Side chains at the interface of a minibinder and a sigma-70 region 4 domain protein

Our target, an RNA polymerase sigma-70 region 4 domain-containing protein from Alloiococcus otitis ATCC 51267, was represented by this sequence: MTPREYFQQCLTLDHAVTEKQNQYELVKASILSASKISDVNVQSSPTRTHEDKLHRLFKLHDDVDKQVDELVDYKLKLSMEVNELSDDRYRMVLSERYFKGKTFEQIAQQHHYSVRWVRKLHEQALRAFEKLFPHKFMRTF

We began with this 68-residue minibinder: QRRFSAADIREYLQEEDPAAFAEFRQEVKELFRTGNLGVDINEILLEFIKANGLEDLITEEEWKELQQ

Folding the sequences together gives this model.
């Protein structure tokens, strides 16, 4: 596993949480819309389809909760490790890219750097991180 | 040699007051749960420390360094 792949997991986990949260919101909205449509029929009991949607909503809520726990733990761990880097610019670029999810273009604009310089800092930061934690990236033969 | 930072405060909190650390972690989790994935965990930590009267974990000089 490369240092880039190690940090990329933050962004992968961000996307997983977002996707599951979107699924949750869609199912929730489907249930709420069905309830408003049935207001005219005051005596309606829940259908099997309605019960299936509620069960799915509960499961999605639980899945989002578990994925958020994983994301929090991963970002807290990486944040502690990034903090061991001595160069403020390395800590900044890794935090902006992987904890805040900014693109290199956004980082460059916000910090008044060129995009080329931000990419160079990023590569230097990953190399510095690898030197601090060599056992994480050691290949076995 | 690296500067003192918010991550150092998190380490102190986790070791010295695990219950407060669990509360902090829960606040971060709630922010992520509601779609705030790009939050600055270090800023959240500093706000948590102030809101819970935990400033005694660090010195005045360390506080000043973090707020620069």
């Amino acid at each position: 596993m490369t240092p880039r792949e190690y940090f990329q997991q933050c962004l992968t986990l961000d996307h997983a949480v977002t996707e599951k949260q979107n699924q949750y919101e869609l199912v929730k909205a489907s249930i709420l819309s069905a309830s408003k449509i049935s207001d005219v029929n005051v005596q309606s009991s829940p259908t099997r389809t309605h019960e299936d949607k509620l069960h799915r909503l509960f499961k999605l809520h639980d899945d989002v909760d578990k994925q958020v726990d994983e994301l929090v733990d991963y970002k807290l761990k990486l944040s502690m490790e990034v903090n061991e880097l001595s160069d403020d610019r390395y800590r900044m670029v890794l935090s902006e890219r992987y904890f805040k999810g900014k693109t290199f273009e956004q980082i460059a604009q916000q910090h008044h750097y060129s995009v080329r310089w931000v990419r160079k800092l990023h590569e230097q930061a990953l190399r510095a991180f690898e030197k601090l934690f060599p056992h994480k990236f050691m290949r076995t033969f | 040699q690296r500067r003192f930072s918010a991550a150092d405060i998190r380490e102190y909190l986790q070791e010295e007051d695990p219950a407060a650390f669990a509360e902090f972690r829960q606040e971060v989790k709630e922010l992520f749960r509601t779609g705030n994935l790009g939050v600055d965990i270090n800023e959240i930590l500093l706000e948590f420390i102030k809101a819970n009267g935990l400033e005694d974990l660090i010195t005045e000089e360390e506080w000043k360094e973090l707020q620069q």

The site was mostly helical, centred on the target's stretch from Asp65 to Glu84, with Asp14, Val17 and a patch around Lys100 alongside. Every structure and binding outcome here came from a predictive model, and none was measured.

At the start, the binder's Arg2, Ser5 and Asp8 hydrogen-bonded to target Asn83, while its Ala7 and Arg10 rested on Met80. Its second helix supplied Arg25 and Lys29 to the target's aspartates, and Val28 and Phe32 to the nonpolar surface beside them. The following loop placed Leu37 against target Val17 and Asp40 against Lys100. Each step made one or more swaps in the parent sequence, meaning the best binder so far, and was compared with it.

The first step combined Arg2Asn and Arg25Gln, and predicted binding was far weaker. Binder Arg2, in the opening loop, had formed a salt bridge with target Glu84, and Arg25 had bridged to Asp69 and Asp73. Neutral amides can form neither link, and the model could no longer place the binder reliably. The loss could not be assigned to either swap alone.

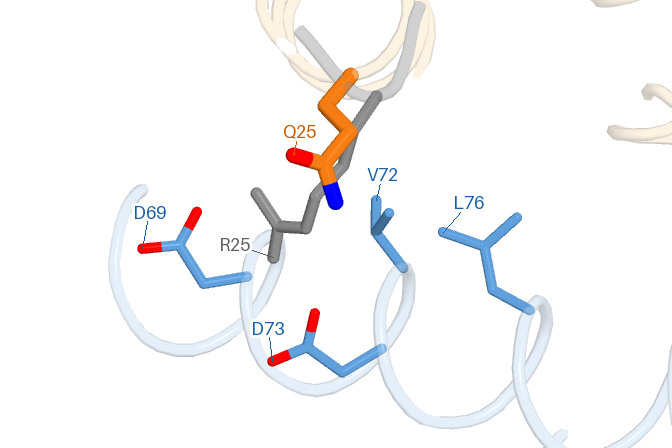
Arg25Gln near target Asp69, Val72, Asp73 and Leu76, with the old side chain gray, the new one orange and target residues blue. These views use one predicted model apiece and draw its polar contacts as dashes; the discussion ignores those that don't recur across predictions.

Next came Phe32Gln, which was predicted to be severely damaging. The binder's ring had lain against target Val68, Leu71, Val72 and Lys75, and without it no dependable arrangement emerged. A flexible, polar glutamine was probably a poor cover for so much hydrocarbon.

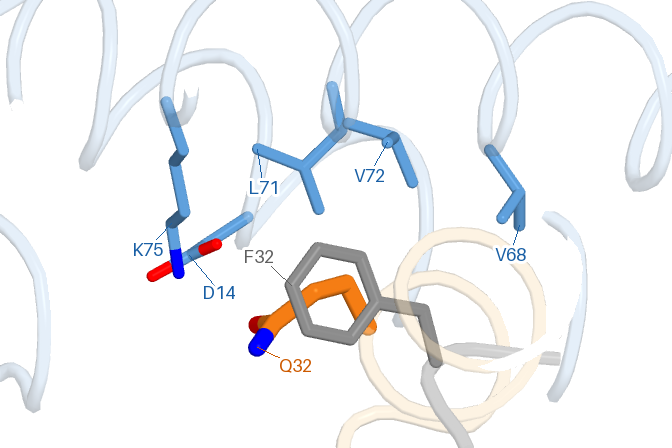
Phe32Gln, overlaid on the earlier pose, near target Val68, Leu71, Val72 and Lys75.

Leu37Ala was predicted to diminish binding. The binder's leucine had pressed against target Asp14 and Val17 while its backbone hydrogen-bonded to Lys75. Alanine only grazed Asp14 and Thr18 and lost that bond, suggesting that a methyl group was too small to seat the loop. Binder Arg33 gained contact with target His61, but Arg2 lost its salt bridge.

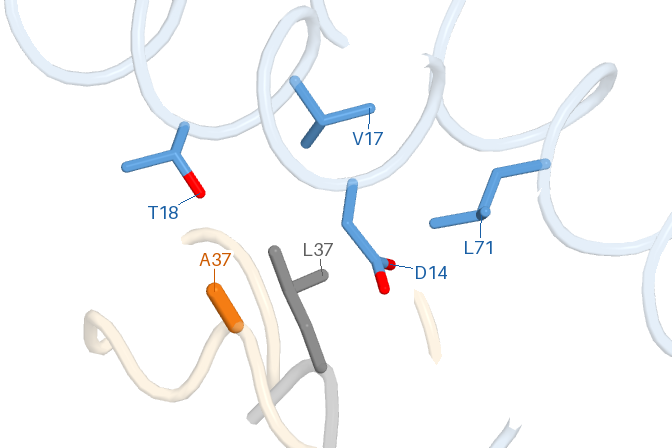
Leu37Ala near target Asp14, Val17, Thr18 and Leu71.

With Asp8His and Phe21Leu together, the design was far inferior by the score, and its position on the target became uncertain. Asp8, on the binder's first helix, had hydrogen-bonded to target Asn83, whereas Phe21, on the second, had hardly reached Leu76. Histidine may have disrupted that bond, or leucine may have altered the binder's own packing.

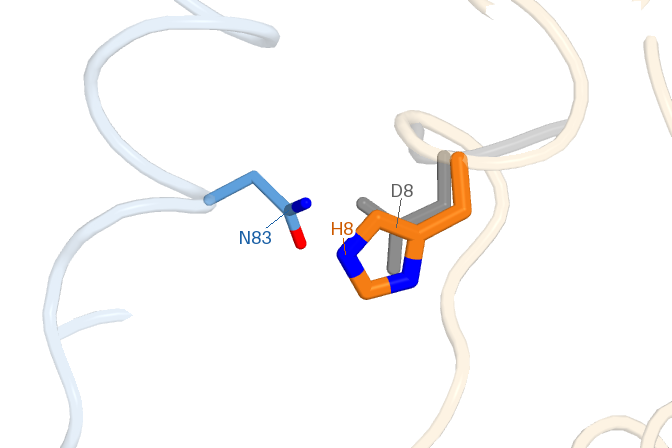
Asp8His, overlaid on the earlier pose, near target Asn83.

Ala7Ser was predicted to be tolerated, with essentially no change. On the binder's first helix, serine kept alanine's contact with target Met80 but not with Asn83. Binder Ser5 also lost its bond to Asn83, and Phe32 its contact with Val68, so these details seemed dispensable. With no gain, the parent sequence stayed as it was.

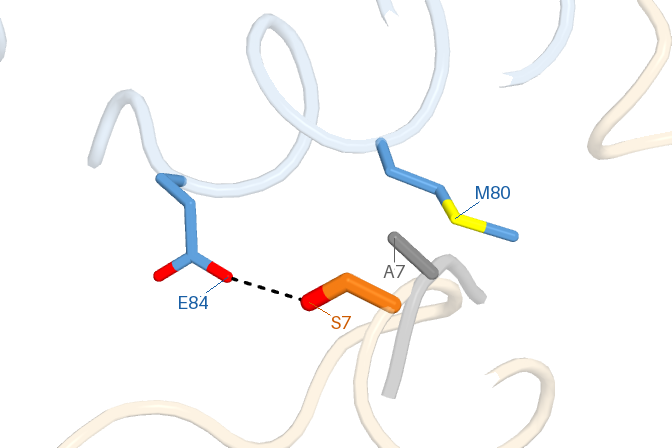
Ala7Ser near target Met80 and Glu84, with the old binder overlaid on the new pose.

Phe32Trp made predicted binding much weaker. Tryptophan is aromatic too, yet the model found no convincing fit for this binder. The space that phenylalanine had filled among target Val68, Leu71, Val72 and Lys75 may not have admitted a double ring.

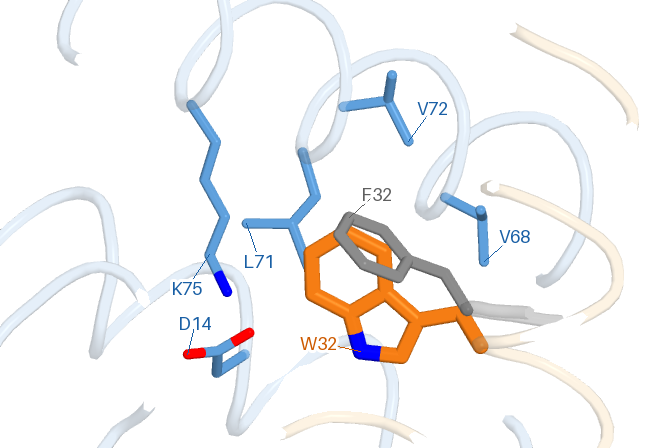
Phe32Trp near target Asp14, Val68, Leu71, Val72 and Lys75.

Phe32Tyr was predicted to be damaging. The binder shifted, and tyrosine hydrogen-bonded to target Asp14 and met Val17, keeping Val68 and Leu71 but leaving Val72 and Lys75. Binder Val28 and Lys29 gained contacts, while Arg2, Ser5 and Arg25 each lost one. Satisfying the added hydroxyl may have drawn the ring away from a better seat.

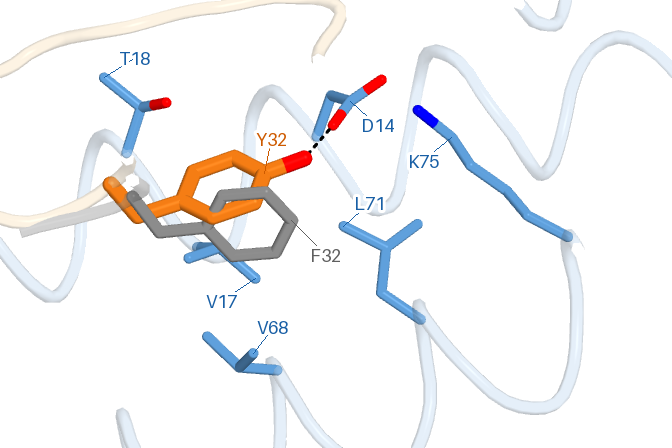
Phe32Tyr near target Asp14, Val17, Val68 and Leu71, with the old binder overlaid on the new pose.

Pairing Ser5Leu with Arg25Asp was predicted to diminish binding sharply, and the binder had no settled placement. Leucine lacked the hydroxyl that binder Ser5 had offered target Asn83, and aspartate brought negative charge to where Arg25 had faced Asp69 and Asp73. Repulsion was a plausible cause, although the swaps were not separated.

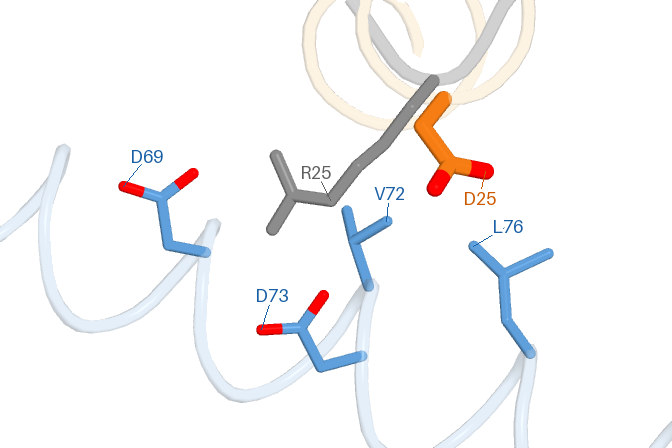
Arg25Asp, overlaid on the earlier pose, near target Asp69, Val72, Asp73 and Leu76.

For Phe32Asp, predicted binding fell steeply, with no trustworthy complex to inspect. A short carboxylate could not replace the ring's broad contact with target Leu71 and Val72, and burying a charge there would be costly. Nearby Lys75 apparently offered no rescue.

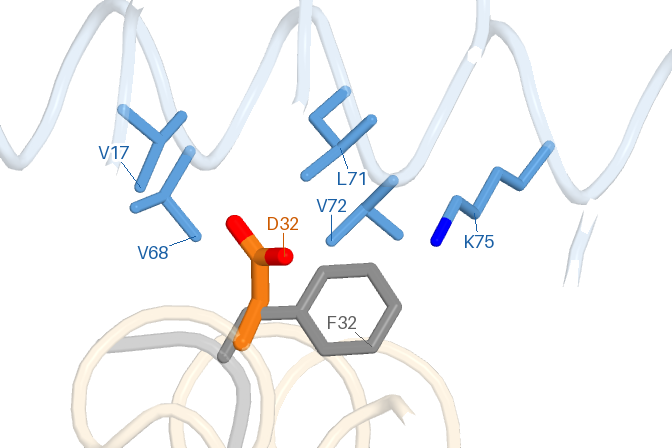
Phe32Asp, overlaid on the earlier pose, near target Val68, Leu71, Val72 and Lys75.

The combination of Phe21Leu and Leu37Phe was inferior by the score. Binder Leu21 made no lasting contact with the target. Phe37 kept Asp14 and Val17 and added Leu71, but lost the backbone bond to Lys75, while binder Asn42 gained a bond to Ser79. The ring may have displaced the loop, though the swap at position 21 could also have contributed.

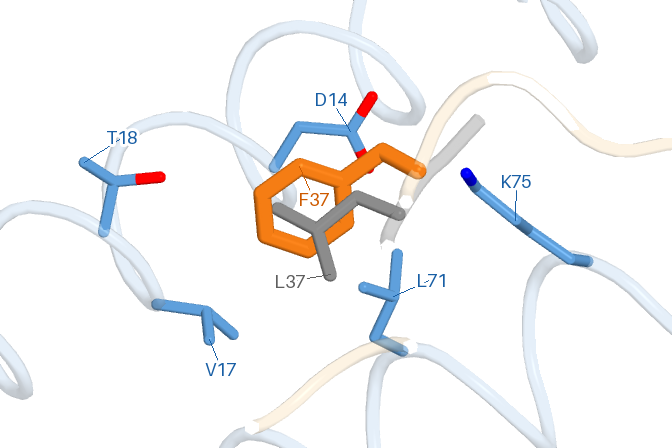
Leu37Phe near target Asp14, Val17, Leu71 and Lys75.

Asp40Asn gave weaker predicted binding. This binder loop residue still lay against target Lys100, but the salt bridge was gone, and a new bond from binder Arg10 to the backbone of Leu76 did not make up for it. Since asparagine has nearly the shape of aspartate, the charge was probably what mattered.

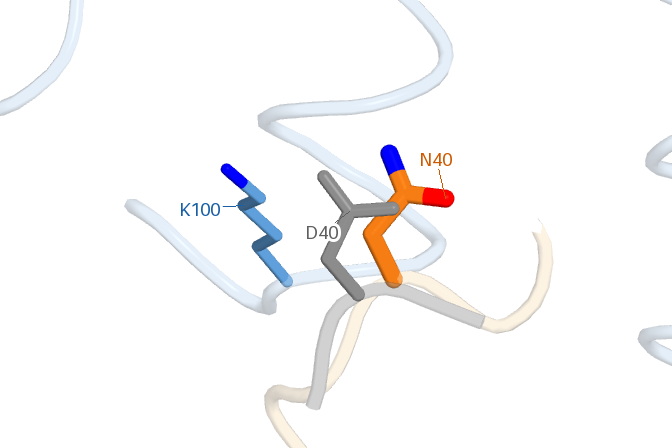
Asp40Asn near target Lys100.

Leu37Val left predicted binding about the same. Valine preserved the contacts with target Asp14 and Val17 and the backbone bond to Lys75, and also reached Leu71. Binder Arg10 and Asn42 gained hydrogen bonds, without evident benefit. Valine thus seemed large enough to seat the loop where alanine had not been, but the parent sequence kept its leucine.

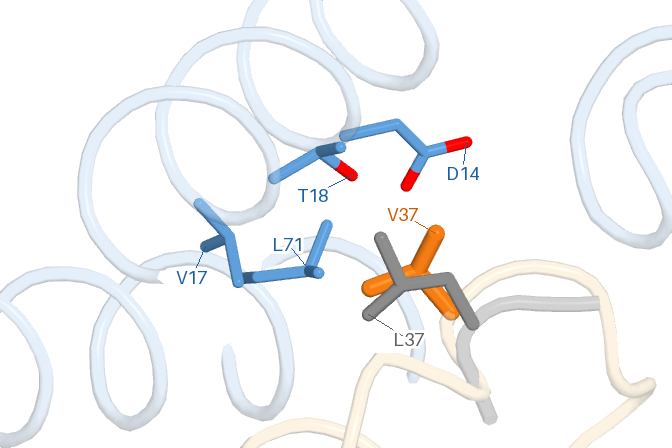
Leu37Val near target Asp14, Val17, Thr18 and Leu71.

Asp40Ile was predicted to be highly damaging, and the model lost confidence in where the binder sat. Like asparagine, isoleucine could not pair its charge with target Lys100. Its branched, nonpolar shape may also have suited the loop poorly, which would account for the larger loss.

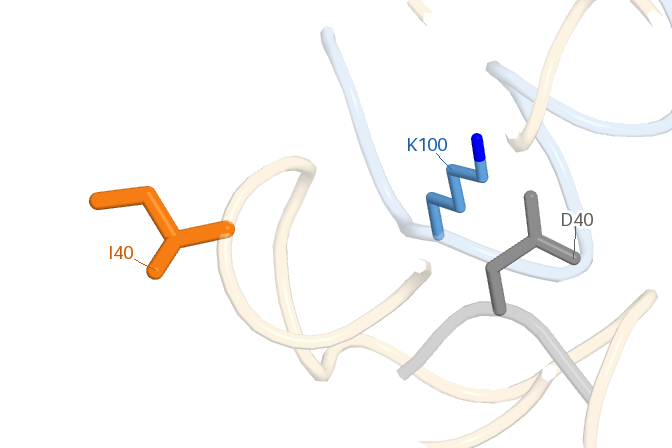
Asp40Ile, overlaid on the earlier pose, near target Lys100.

Gly38His was predicted to boost binding. Glycine, in the same binder loop, had only brushed target Phe99 and Lys100. Histidine hydrogen-bonded to Asp14 and lay against Lys100 and Gly101, while binder Arg33 gained contact with Val68 and Leu37 with Leu71. A polar ring apparently put an empty space to use, linking two separate parts of the target. This design became the parent sequence.

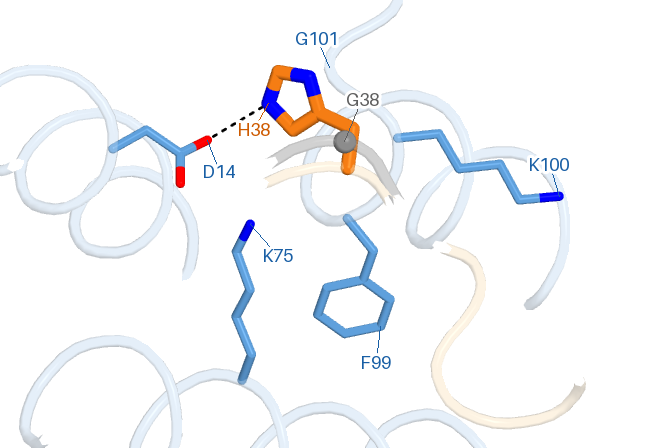
Gly38His near target Asp14, Phe99, Lys100 and Gly101.

On that background, Phe21Tyr with Leu37Ile made predicted binding far weaker. Binder Tyr21 just reached target Leu76, and Ile37 kept Asp14, Leu71 and the bond to Lys75 but lost Val17. Hydrogen bonds appeared to target Gln21, Ser95 and Phe99. Meanwhile, binder Asp40 lost its salt bridge, Arg25 its bond to the Asp69 backbone, and Arg33 its contact with Val68. These losses may have outweighed the gains, but neither swap was tested alone.

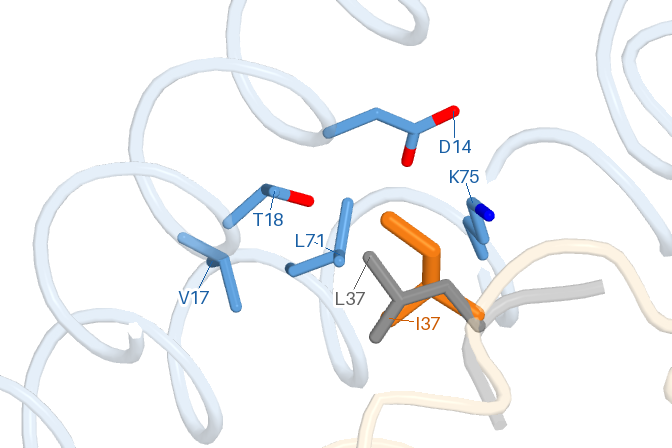
Leu37Ile near target Asp14, Val17, Leu71 and Lys75.

Leu37Arg was inferior to the parent sequence by the score. Arginine kept Val17, Leu71 and the bond to Lys75 on the target, adding a salt bridge with Asp14 and a hydrogen bond to Thr18, and neighbouring binder residues gained contacts too. However, binder Phe32 and Arg33 both left Val68, and Arg25 lost its bond to the Asp69 backbone. Accommodating the long side chain may have cost the second helix some of its fit.

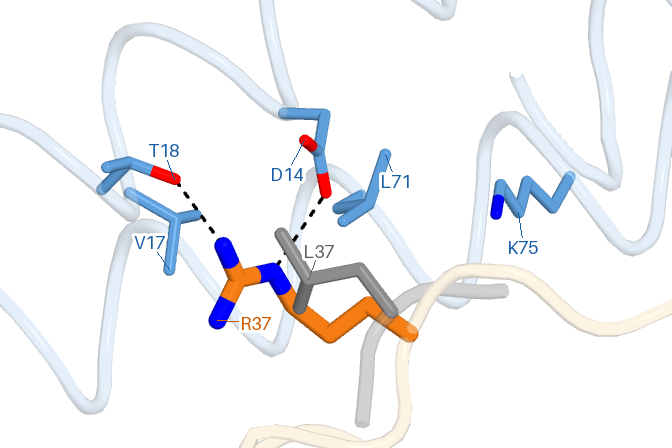
Leu37Arg near target Asp14, Val17, Thr18 and Leu71.

Arg33Asn and Asp40Lys together were predicted to be very damaging, leaving no credible placement. Arg33, on the binder's second helix, had contacted target His61 and Val68 and formed a salt bridge with Asp65. Asparagine removed its reach and charge, while lysine at position 40 set a positive charge opposite target Lys100. Either could have been responsible.

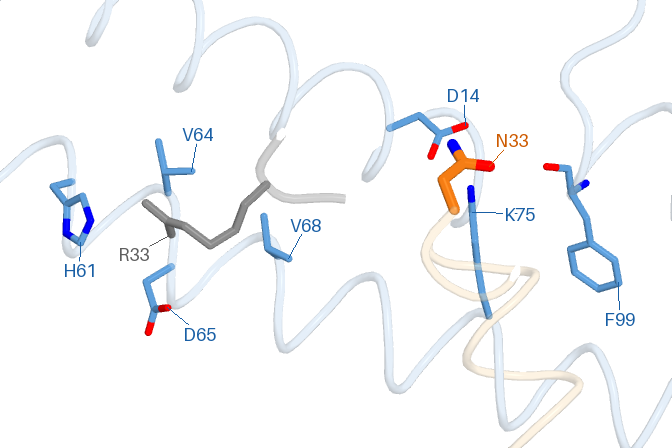
Arg33Asn, overlaid on the earlier pose, near target His61, Asp65 and Val68.

Arg25Trp was predicted to diminish binding greatly, and the complex became too uncertain to interpret. Arginine had laid its stem on target Val72 and its charged tip between Asp69 and Asp73, whereas tryptophan offered bulk without charge. This single swap supported the idea that losing Arg25 had also hurt the earlier pairs containing glutamine or aspartate here.

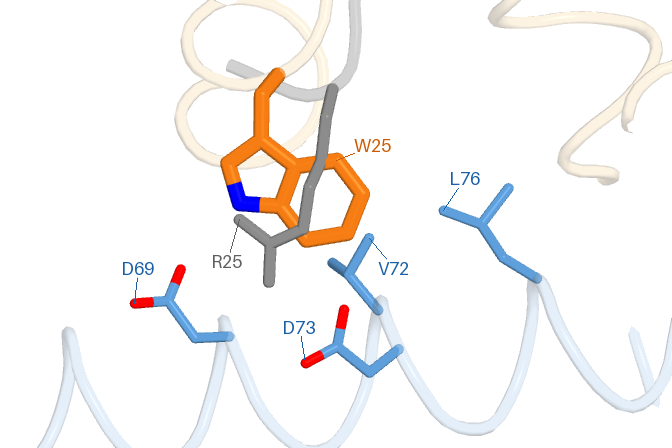
Arg25Trp near target Asp69, Val72, Asp73 and Leu76.

Arg10Met with Phe21Tyr was predicted to be advantageous. On the binder's first helix, methionine gave up arginine's hydrogen bonds to target Ser79 and the Leu76 backbone but kept its contact with Leu76 and Met80. Tyr21 lightly touched those same two residues, binder Arg25 gained Leu76, and Phe32 lost Val68. An uncharged cover may have suited this nonpolar patch better. Neither swap could take sole credit, and tyrosine had also appeared in a much poorer design. Both were carried forward.

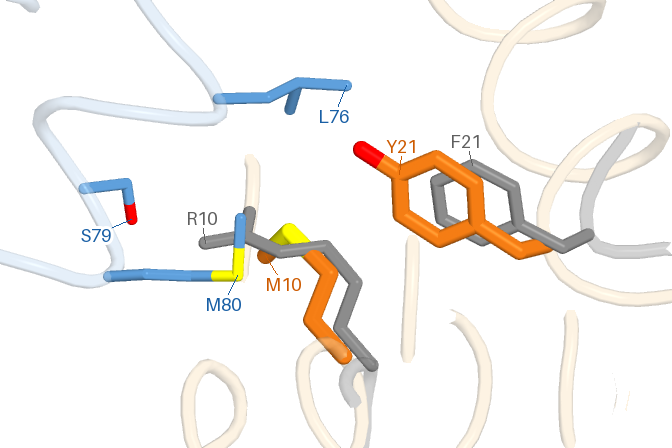
Arg10Met and Phe21Tyr near target Leu76, Ser79 and Met80.

That was the best design overall. It carried Arg10Met, Phe21Tyr and Gly38His, had a confidently modelled interface, and was far superior to the starting binder by the score.

Its sequence was: QRRFSAADIMEYLQEEDPAAYAEFRQEVKELFRTGNLHVDINEILLEFIKANGLEDLITEEEWKELQQ

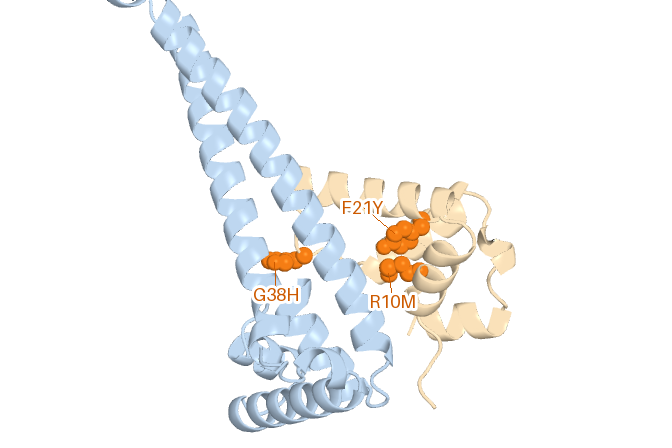
The whole final complex, with the target pale blue, the binder pale orange and the side chains that differ from the start as orange spheres.

So what did this target want? The predictions favored a binder whose second helix placed phenylalanine at position 32 against target Leu71, Val72 and Lys75, and arginine at 25 against Asp69 and Asp73. Polar, charged or larger replacements for that ring all fared worse, and every design lacking that arginine fared far worse. Binder Lys29 added salt bridges to Asp65 and Asp69, and Arg2, Ser5 and Asp8 met Asn83, though none of these was tested alone.

In the binder's loop, the predictions favored leucine or valine at 37 against target Val17, histidine at 38 between Asp14 and Lys100, and a negative charge at 40 facing Lys100. They argued against alanine or arginine at 37, and less conclusively against phenylalanine or isoleucine. Over target Leu76 and Met80, they favored methionine at 10 together with tyrosine at 21. Above all, they favored preserving the central ring and the charge pairs while filling unused space nearby, since new hydrogen bonds often failed to help when established contacts were lost.